# Mutating a nanobody against a RelE/StbE toxin

The target is the mRNA interferase RelE/StbE from Nitrosomonas: MTYSVSIKQSALKSLKNIAHEDRLRIIAAIDQLKVSPTAGGVLKGEYSGLRRIRIGSYRVVYEIHDKKLTVLVIRIGHRREIYRRI

The starting binder is a nanobody: EVQLQASGGGFVQPGGSLRLSCAASGAISGVLAMGWFRQAPGKEREFVSAILLSSSGTHYYADSVKGRFTISRDNSKNTVYLQMNSLRAEDTATYYCAWVDADGPDDFFLYWGQGTQVTVSS

Co-folded model of the target and the binder:
């Protein structure tokens, strides 16, 4: 019952620009999605079908592909930036 | 609730080796990652290395220590080690172990232990 995690290149680039203390918390949270893919809250409206987890002022937006047992991380960023147009 | 005890620091000549240990006690069931940061006088704390404690076991290293430092964990002892080889003067710092914990899906916390001094000098 373990999912694999894939991270879009744009989200990975955003992660690399985040300070290491916050980056470690974010990486640990993303890795937890392997065993708890539904941990994040469901998003609605124009982001329907996506989920997000919160890490301080940062957000990770992702989707779950249950048939492939894969979590795809779509976006990583500060809460003000992540609610912009995807 | 979680307590971290870092040890193994000391004085060493350039090129030498040290092994740091970080022992965790208390309520450790929600621990997601353990790692090392360091801070030299007058500088900001910087990342050194971390290990994820989920099913992956993935390791991370700062570029400045890659190839010289090795992080490992003894799961049976709740202890993380940092093997530091080929030490350089710029590795001189107080080394802090750190711990990422979660109490719920949206609560991820970074905790700090007390530091241990590493001094690399002739």
């Amino acid at each position: 019952m373990t999912y694999s995690v894939s991270i879009k290149q744009s989200a990975l680039k955003s992660l690399k620009n985040i300070a290491h203390e916050d980056r470690l918390r974010i990486i640990a949270a993303i890795d937890q999605l392997k065993v708890s893919p539904t941990a994040g809250g469901v998003l609605k409206g124009e982001y329907s079908g996506l989920r997000r987890i919160r890490i301080g002022s940062y957000r990770v937006v992702y989707e779950i592909h249950d048939k492939k047992l894969t979590v795809l991380v779509i976006r990583i960023g500060h809460r003000r930036e992540i609610y912009r147009r995807i | 609730e979680v307590q971290l005890q870092a040890s193994g620091g000391g004085f060493v000549q350039p090129g030498g080796s040290l092994r740091l240990s970080c022992a965790a006690s208390g309520a450790i069931s929600g621990v997601l990652a353990m790692g090392w940061f360091r801070q030299a006088p007058g500088k900001e704390r910087e990342f050194v290395s971390a290990i994820l404690l989920s099913s992956s076991g993935t390791h991370y290293y700062a570029d400045s220590v890659k190839g010289r430092f090795t992080i490992s964990r003894d799961n049976s002892k709740n202890t993380v080690y940092l093997q530091m080889n080929s030490l350089r003067a710029e590795d001189t710092a107080t080394y802090y172990c750190a711990w990422v914990d979660a109490d719920g899906p949206d609560d991820f916390f970074l905790y700090w232990g007390q530091g241990t001094q590493v001094t690399v000098s002739s």

Residues are numbered sequentially along each chain, with no antibody scheme. Every structure and outcome here is a computed prediction, not a laboratory measurement.

The site is largely helical, with the target's nonpolar Leu24, Ile27, Ala28 and Ala29 lying among its charged Glu21, Arg25 and Asp31. The nanobody's framework covers the His20 end of this stretch, CDR2 meets Asp31, and CDR3 reaches across Arg25 to the target's strand residues Arg54 and Ile55. Each mutant is built on and compared with the template, the best design so far. All mutations are in the binder.

1. Here's what Phe108 to Trp does to this binder: it sharply lowers predicted affinity. In CDR3, Phe108 rests on the target's Ala29 and Ile55 and makes a backbone hydrogen bond to Arg25. The mutant has no reliable pose, so perhaps the larger ring cannot be accommodated with the loops as they stand.

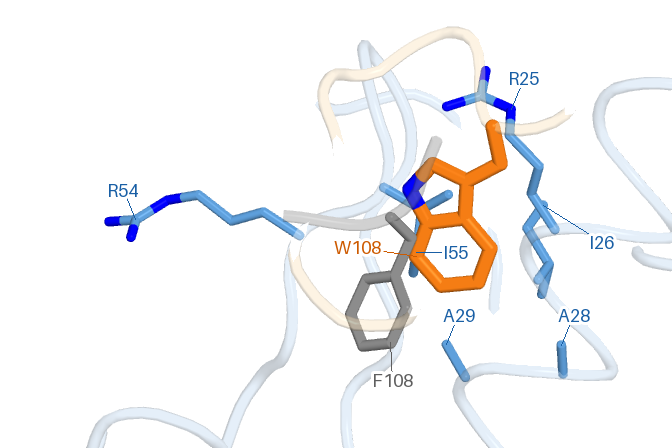
Phe108 to Trp laid onto the template's pose near the target's Arg25, Ala29 and Ile55, with the old side chain gray, the new one orange and target residues blue. Dashes in these pictures mark polar contacts in a single prediction; some don't hold up in repeat predictions, and the text doesn't count them.

2. Our model suggests that Thr58 to Leu enhances recognition of the target. Neither side chain holds a steady contact from this CDR2 position, so the effect looks indirect. Framework Arg45 gains a salt bridge to the target's Glu21, while framework Phe37 leaves its Leu24. This mutant becomes the template.

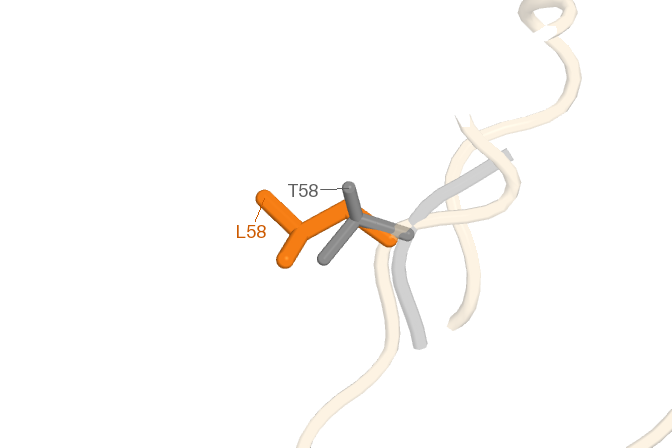
Thr58 to Leu, with no target residue near enough to draw.

3. When Leu32 to Phe is introduced into the template, predicted binding is weakened. Leu32, in CDR1, touches the target's Ala28 and Gln32. Phe keeps only Gln32, and the binder's Phe108 loses the target's Ile55. A rigid ring may fit awkwardly against this part of the helix.

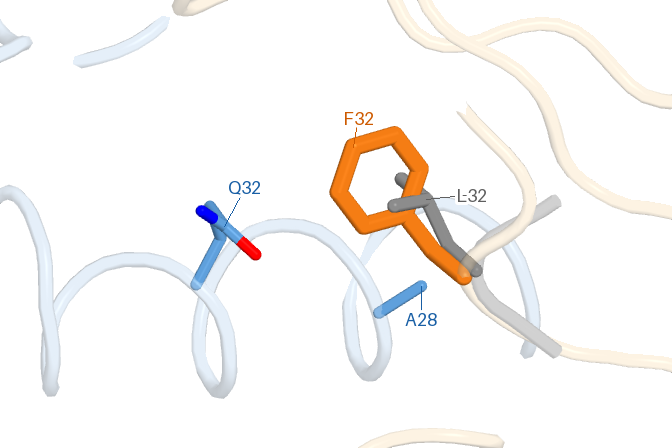
Leu32 to Phe beside the target's Ala28 and Gln32.

4. Phe108 to Ser on this target: probable severe impairment. No trustworthy pose emerges. A small polar side chain presumably cannot replace the ring's nonpolar cover over the target's Ala29 and Ile55.

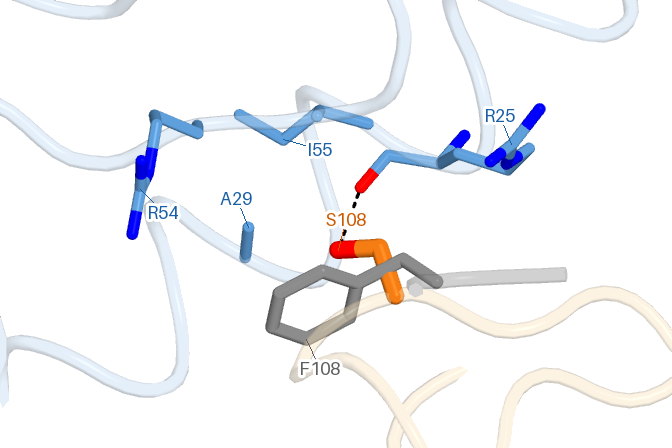
Phe108 to Ser near the target's Arg25, Ala29 and Ile55.

5. Following Leu32 to Tyr, this binder is predicted to bind much more weakly. Where Leu meets the target's Ala28 and Gln32, Tyr leaves the model unable to place the binder with confidence. As with Phe, ring bulk is a plausible cause.

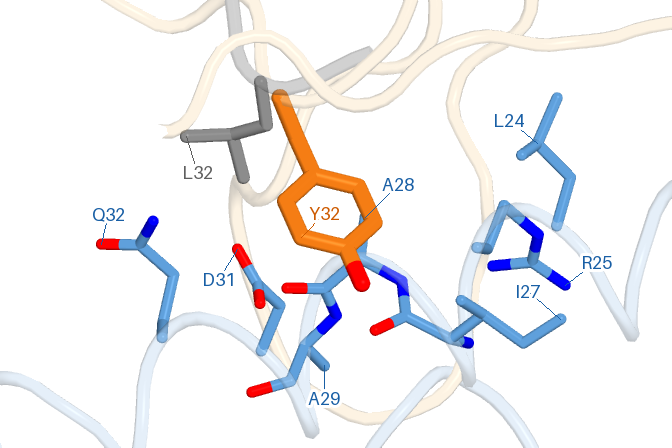
Leu32 to Tyr laid onto the template's pose near the target's Ala28, Asp31 and Gln32.

6. Here's what Asp107 to Pro does to this binder: it greatly raises predicted affinity. Asp107 has no steady partner, Pro only grazes the target's Arg25 and Arg54, and the binder's Asp106 stops packing against Arg54. These contacts do not explain the gain, though proline restricts the backbone and may hold CDR3 in a useful shape. The mutation is carried forward.

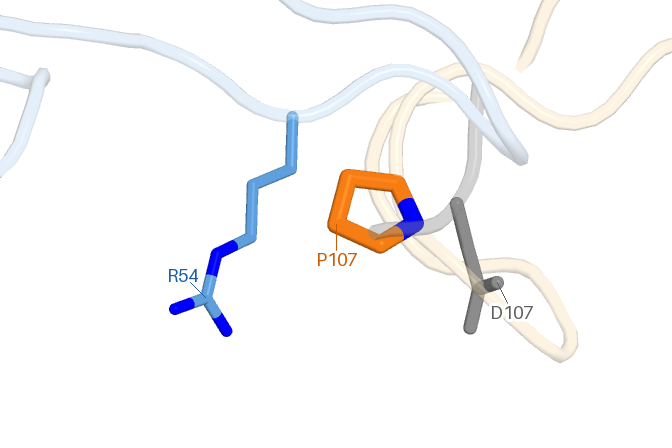
Asp107 to Pro near the target's Arg54.

7. Our model suggests that Leu52 to Gly, Leu53 to Ala and Phe108 to Trp together enhance recognition. Gly52 gives up Leu's packing on the target's Ile27, Ala28 and Asp31, while Ala53 adds a backbone hydrogen bond to Asp31. Trp108 keeps the contacts of Phe and also lies against the target's Arg25 and Ala28.

Trp alone fared badly in mutant 1, so its value seems to depend on context. A trimmed CDR2 may let the binder settle differently, but the template has also gained Leu58 and Pro107 since then. No one mutation can take the credit, and all three are kept.

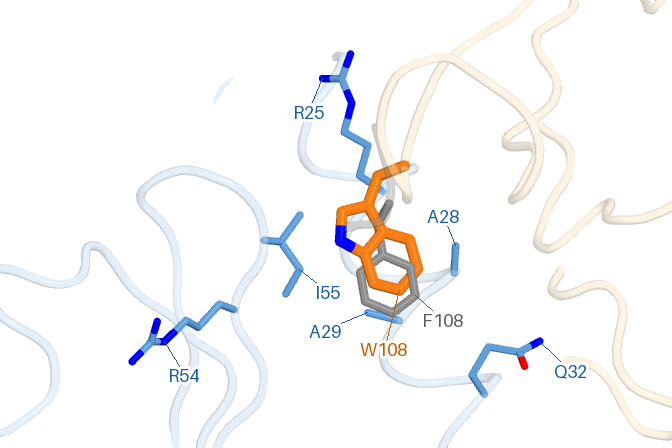
Phe108 to Trp among the target's Arg25, Ala28, Ala29 and Ile55.

8. When Leu110 to Lys is introduced, modelled binding is weakened. Leu110, in CDR3, lies against the target's Glu21, Leu24 and Arg25. Lys keeps Leu24 and hydrogen bonds to the backbone of Glu21, but the binder's Trp108 loses its bond to Arg25, and two framework contacts go. The new bond probably cannot repay the lost packing and a positive charge near Arg25.

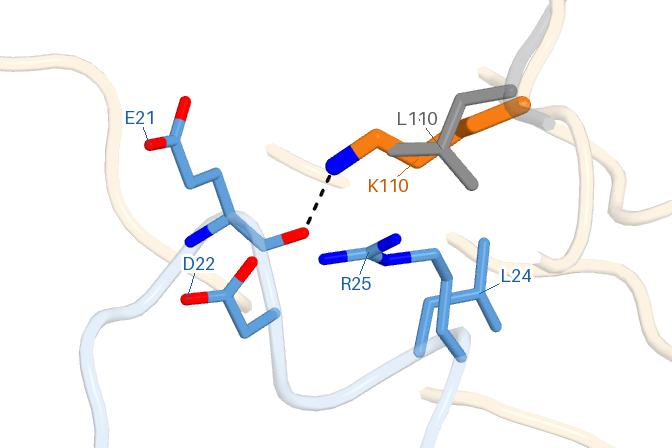
Leu110 to Lys beside the target's Glu21, Leu24 and Arg25.

9. Leu110 to Ala on this target: probable impairment. Ala holds none of Leu's contacts, and again the binder's Phe37 and Phe47 lose the target's His20 and Leu24, respectively. Since Ala carries no charge, Leu's nonpolar bulk itself appears to matter.

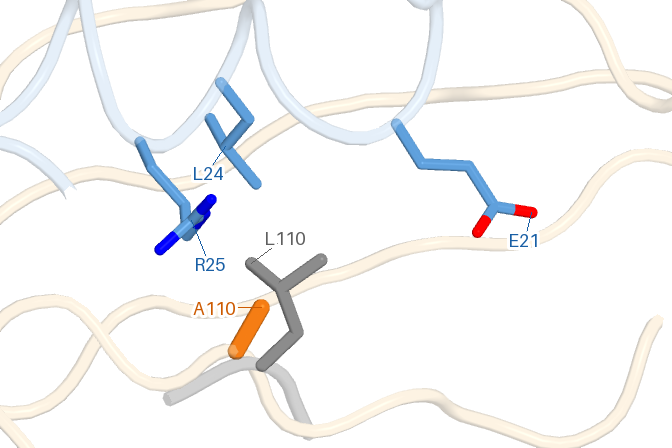
Leu110 to Ala near the target's Glu21, Leu24 and Arg25.

10. Following Ser56 to Arg, Ala98 to Gly and Leu110 to Ala, the binder is expected to bind far more weakly. In the template, Ser56 makes a backbone hydrogen bond to the target's Lys34 and Ala98 skims its Leu24. The mutant has no dependable pose. Ala110 alone costs less, so the other two likely add harm, perhaps through charge repulsion or a looser backbone.

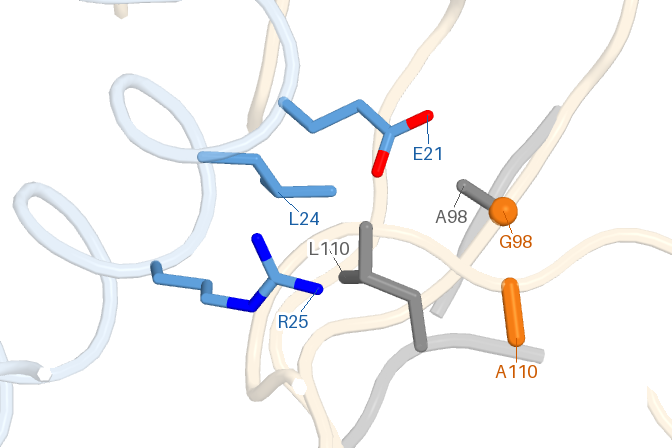
Leu110 to Ala and Ala98 to Gly laid onto the template's pose near the target's Glu21, Leu24 and Arg25.

11. Here's what Leu32 to Gln, Ser54 to Leu and Val100 to Ile do together: they lower predicted affinity. Position 32 loses contact with the target's Gln32. Position 54 trades its hydrogen bonds to the target's Asp31 for packing on Lys34, and Ile100 shifts from the target's Leu24 to Arg25 while keeping Ala28. Leu has no hydroxyl to offer a carboxylate, which may contribute, but the three effects cannot be separated.

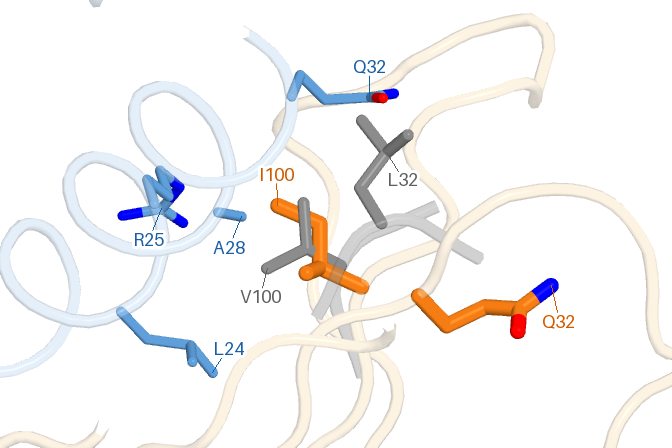
Val100 to Ile and Leu32 to Gln near the target's Leu24, Arg25, Ala28 and Gln32.

12. Our model suggests that Leu32 to His, Gly35 to Phe and Leu58 to Glu strongly hinder recognition. In the current template, Leu58 nestles against the target's Ile30, Asp31 and Lys34. The mutant docks differently: Glu58 sits by the target's His20, Phe35 covers its Leu24, Ile27 and Ala28, and His32 has no steady partner. A ring in place of glycine, or an acid near Asp31, could each unsettle the old pose.

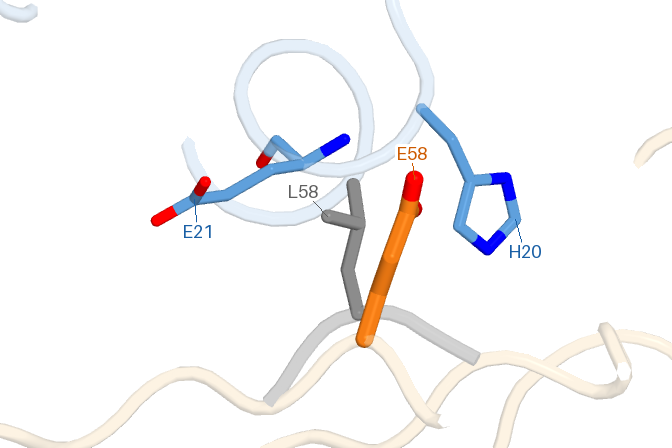
Leu58 to Glu near the target's His20 and Glu21, with the old binder laid onto the new pose.

13. When Val100 to Glu is introduced, predicted binding is greatly weakened. Val100, in CDR3, sits on the target's Leu24 and Ala28. Glu touches only Arg25, and the binder's Trp108 slips off the target's Ala28 and Ala29. This nonpolar spot seems to suit a compact hydrophobic side chain far better than a long charged one.

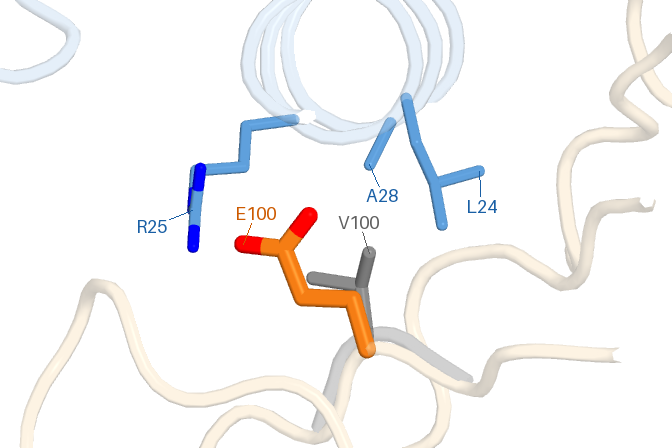
Val100 to Glu beside the target's Leu24, Arg25 and Ala28.

14. Leu32 to Lys on this target: a probable wash. Leu now packs only against the target's Gln32, while Lys lightly brushes Ala28, Asp31 and Gln32. The position appears to contribute little here and to tolerate a flexible chain. The template keeps Leu.

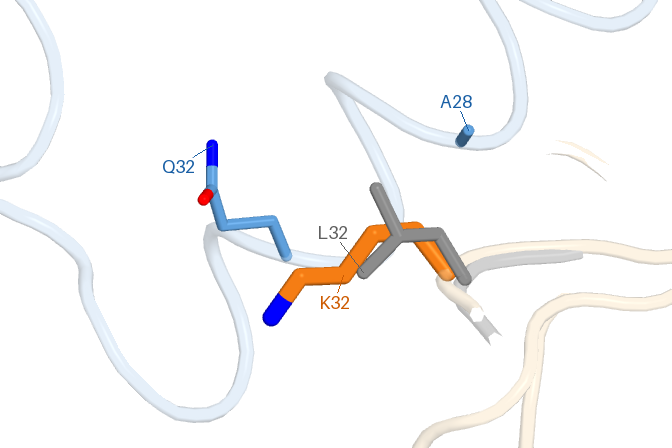
Leu32 to Lys near the target's Ala28 and Gln32.

15. Following Gly52 to Leu, Leu58 to Arg and Trp108 to Phe, the binder is predicted to bind more weakly. Leu52 regains the target's Ile27 and Asp31, but Phe108 lacks Trp's packing on Arg25 and Ala28. Arg58 loses Leu's contacts and brings a like charge close to the target's Lys34. Repulsion and reduced cover may both play a part.

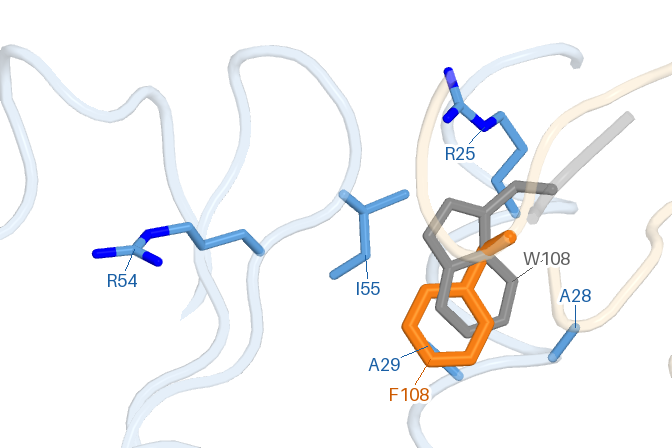
Trp108 to Phe among the target's Arg25, Ala28, Ala29 and Ile55.

16. Here's what Ser54 to Arg, Gly57 to Asn and Leu110 to Glu do together: they sharply lower predicted affinity. Arg54 of the binder keeps a backbone bond to the target's Asp31 and reaches its Gln32 and Val35, while Asn57 makes only glancing contact. Glu110 forms a salt bridge with the target's Arg25, but Leu's packing disappears and the binder's Phe37 and Phe47 lose contacts. The new polar bonds apparently fail to compensate.

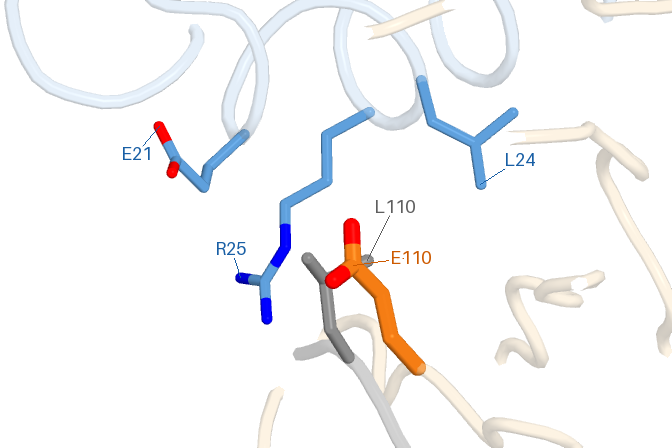
Leu110 to Glu beside the target's Glu21, Leu24 and Arg25.

17. Our model suggests that Leu58 to Phe, Val100 to Leu and Trp108 to Tyr strongly hinder recognition. Phe58 spreads onto the target's Val5, Ile7 and Ile27. However, Leu100 leaves the target's Leu24 and Ala28 for Arg25, and Tyr108 retains only the backbone bond to Arg25. Wider contact at the edge seems not to offset losses at the center.

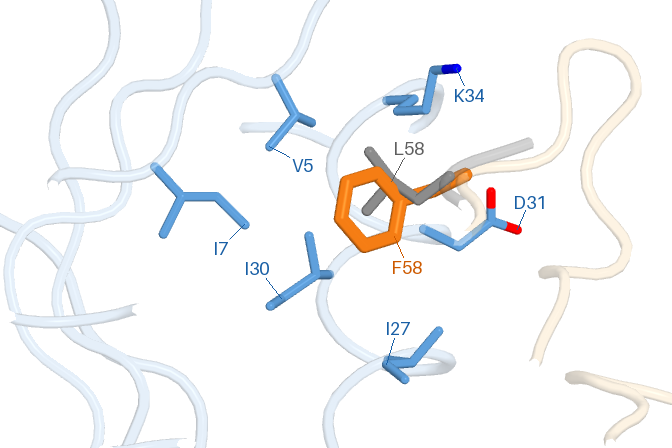
Leu58 to Phe among the target's Val5, Ile7, Ile27, Ile30, Asp31 and Lys34.

18. When Val100 to Gln, Trp108 to Met and Leu110 to Trp are introduced, modelled binding is greatly weakened. The binder moves to another pose, with Gln100 hydrogen bonded to the target's Arg84, Met108 against its Tyr47, and Trp110 without a steady contact. Replacing three CDR3 anchors at once likely removes what held it on the helix.

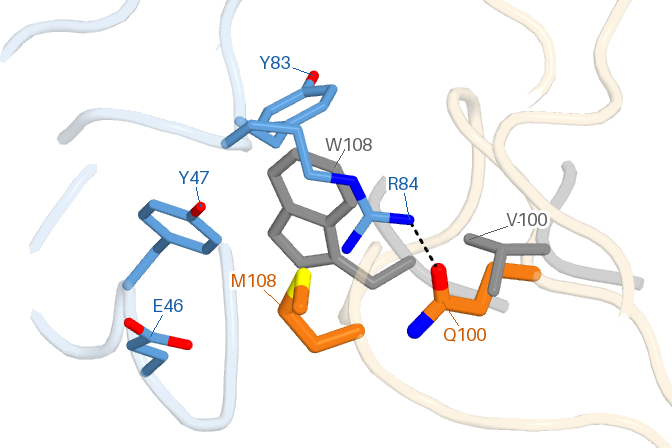
Trp108 to Met and Val100 to Gln near the target's Tyr47 and Arg84, with the old binder laid onto the new pose.

The best design overall is mutant 7, which carries Gly52, Ala53, Leu58, Pro107 and Trp108. It has a confidently modelled interface and is predicted to bind far better than the start.

Its sequence is: EVQLQASGGGFVQPGGSLRLSCAASGAISGVLAMGWFRQAPGKEREFVSAIGASSSGLHYYADSVKGRFTISRDNSKNTVYLQMNSLRAEDTATYYCAWVDADGPDPWFLYWGQGTQVTVSS

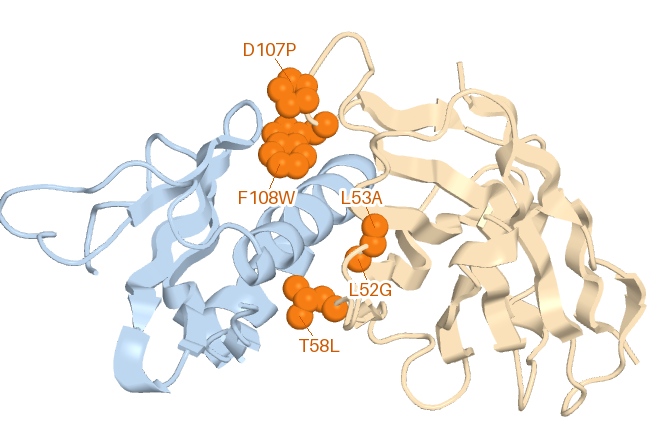
The final complex, with the target pale blue, the binder pale orange and the side chains that differ from the start as orange spheres.

For this target, the predictions favor close nonpolar cover of the helix by CDR3. That means compact Val100 on the target's Leu24 and Ala28, Leu110 against its Glu21, Leu24 and Arg25, and a large ring at binder position 108 over its Ala29 and Ile55. Trp serves there in the design that also has Pro107, Leu58 and small residues at 52 and 53.

Around that core, the favored design uses CDR2 residues Ala53, Ser54 and Ser56 to hydrogen bond with the target's Asp31 and Lys34, with uncharged Leu58 alongside. Framework Phe37, Phe47 and Tyr60 cover the target's His20, Leu24 and Ile27, while framework Arg45 and Asp63 pair with its Glu21 and Lys16.

The predictions disfavor aromatic rings at binder position 32, a small polar residue at 108, charge at 100 or 110, and shrinking 110. Charge at 58 also fares poorly, though it is only tried alongside other mutations. A new salt bridge or hydrogen bond appears to be a poor trade for packing on the central helix.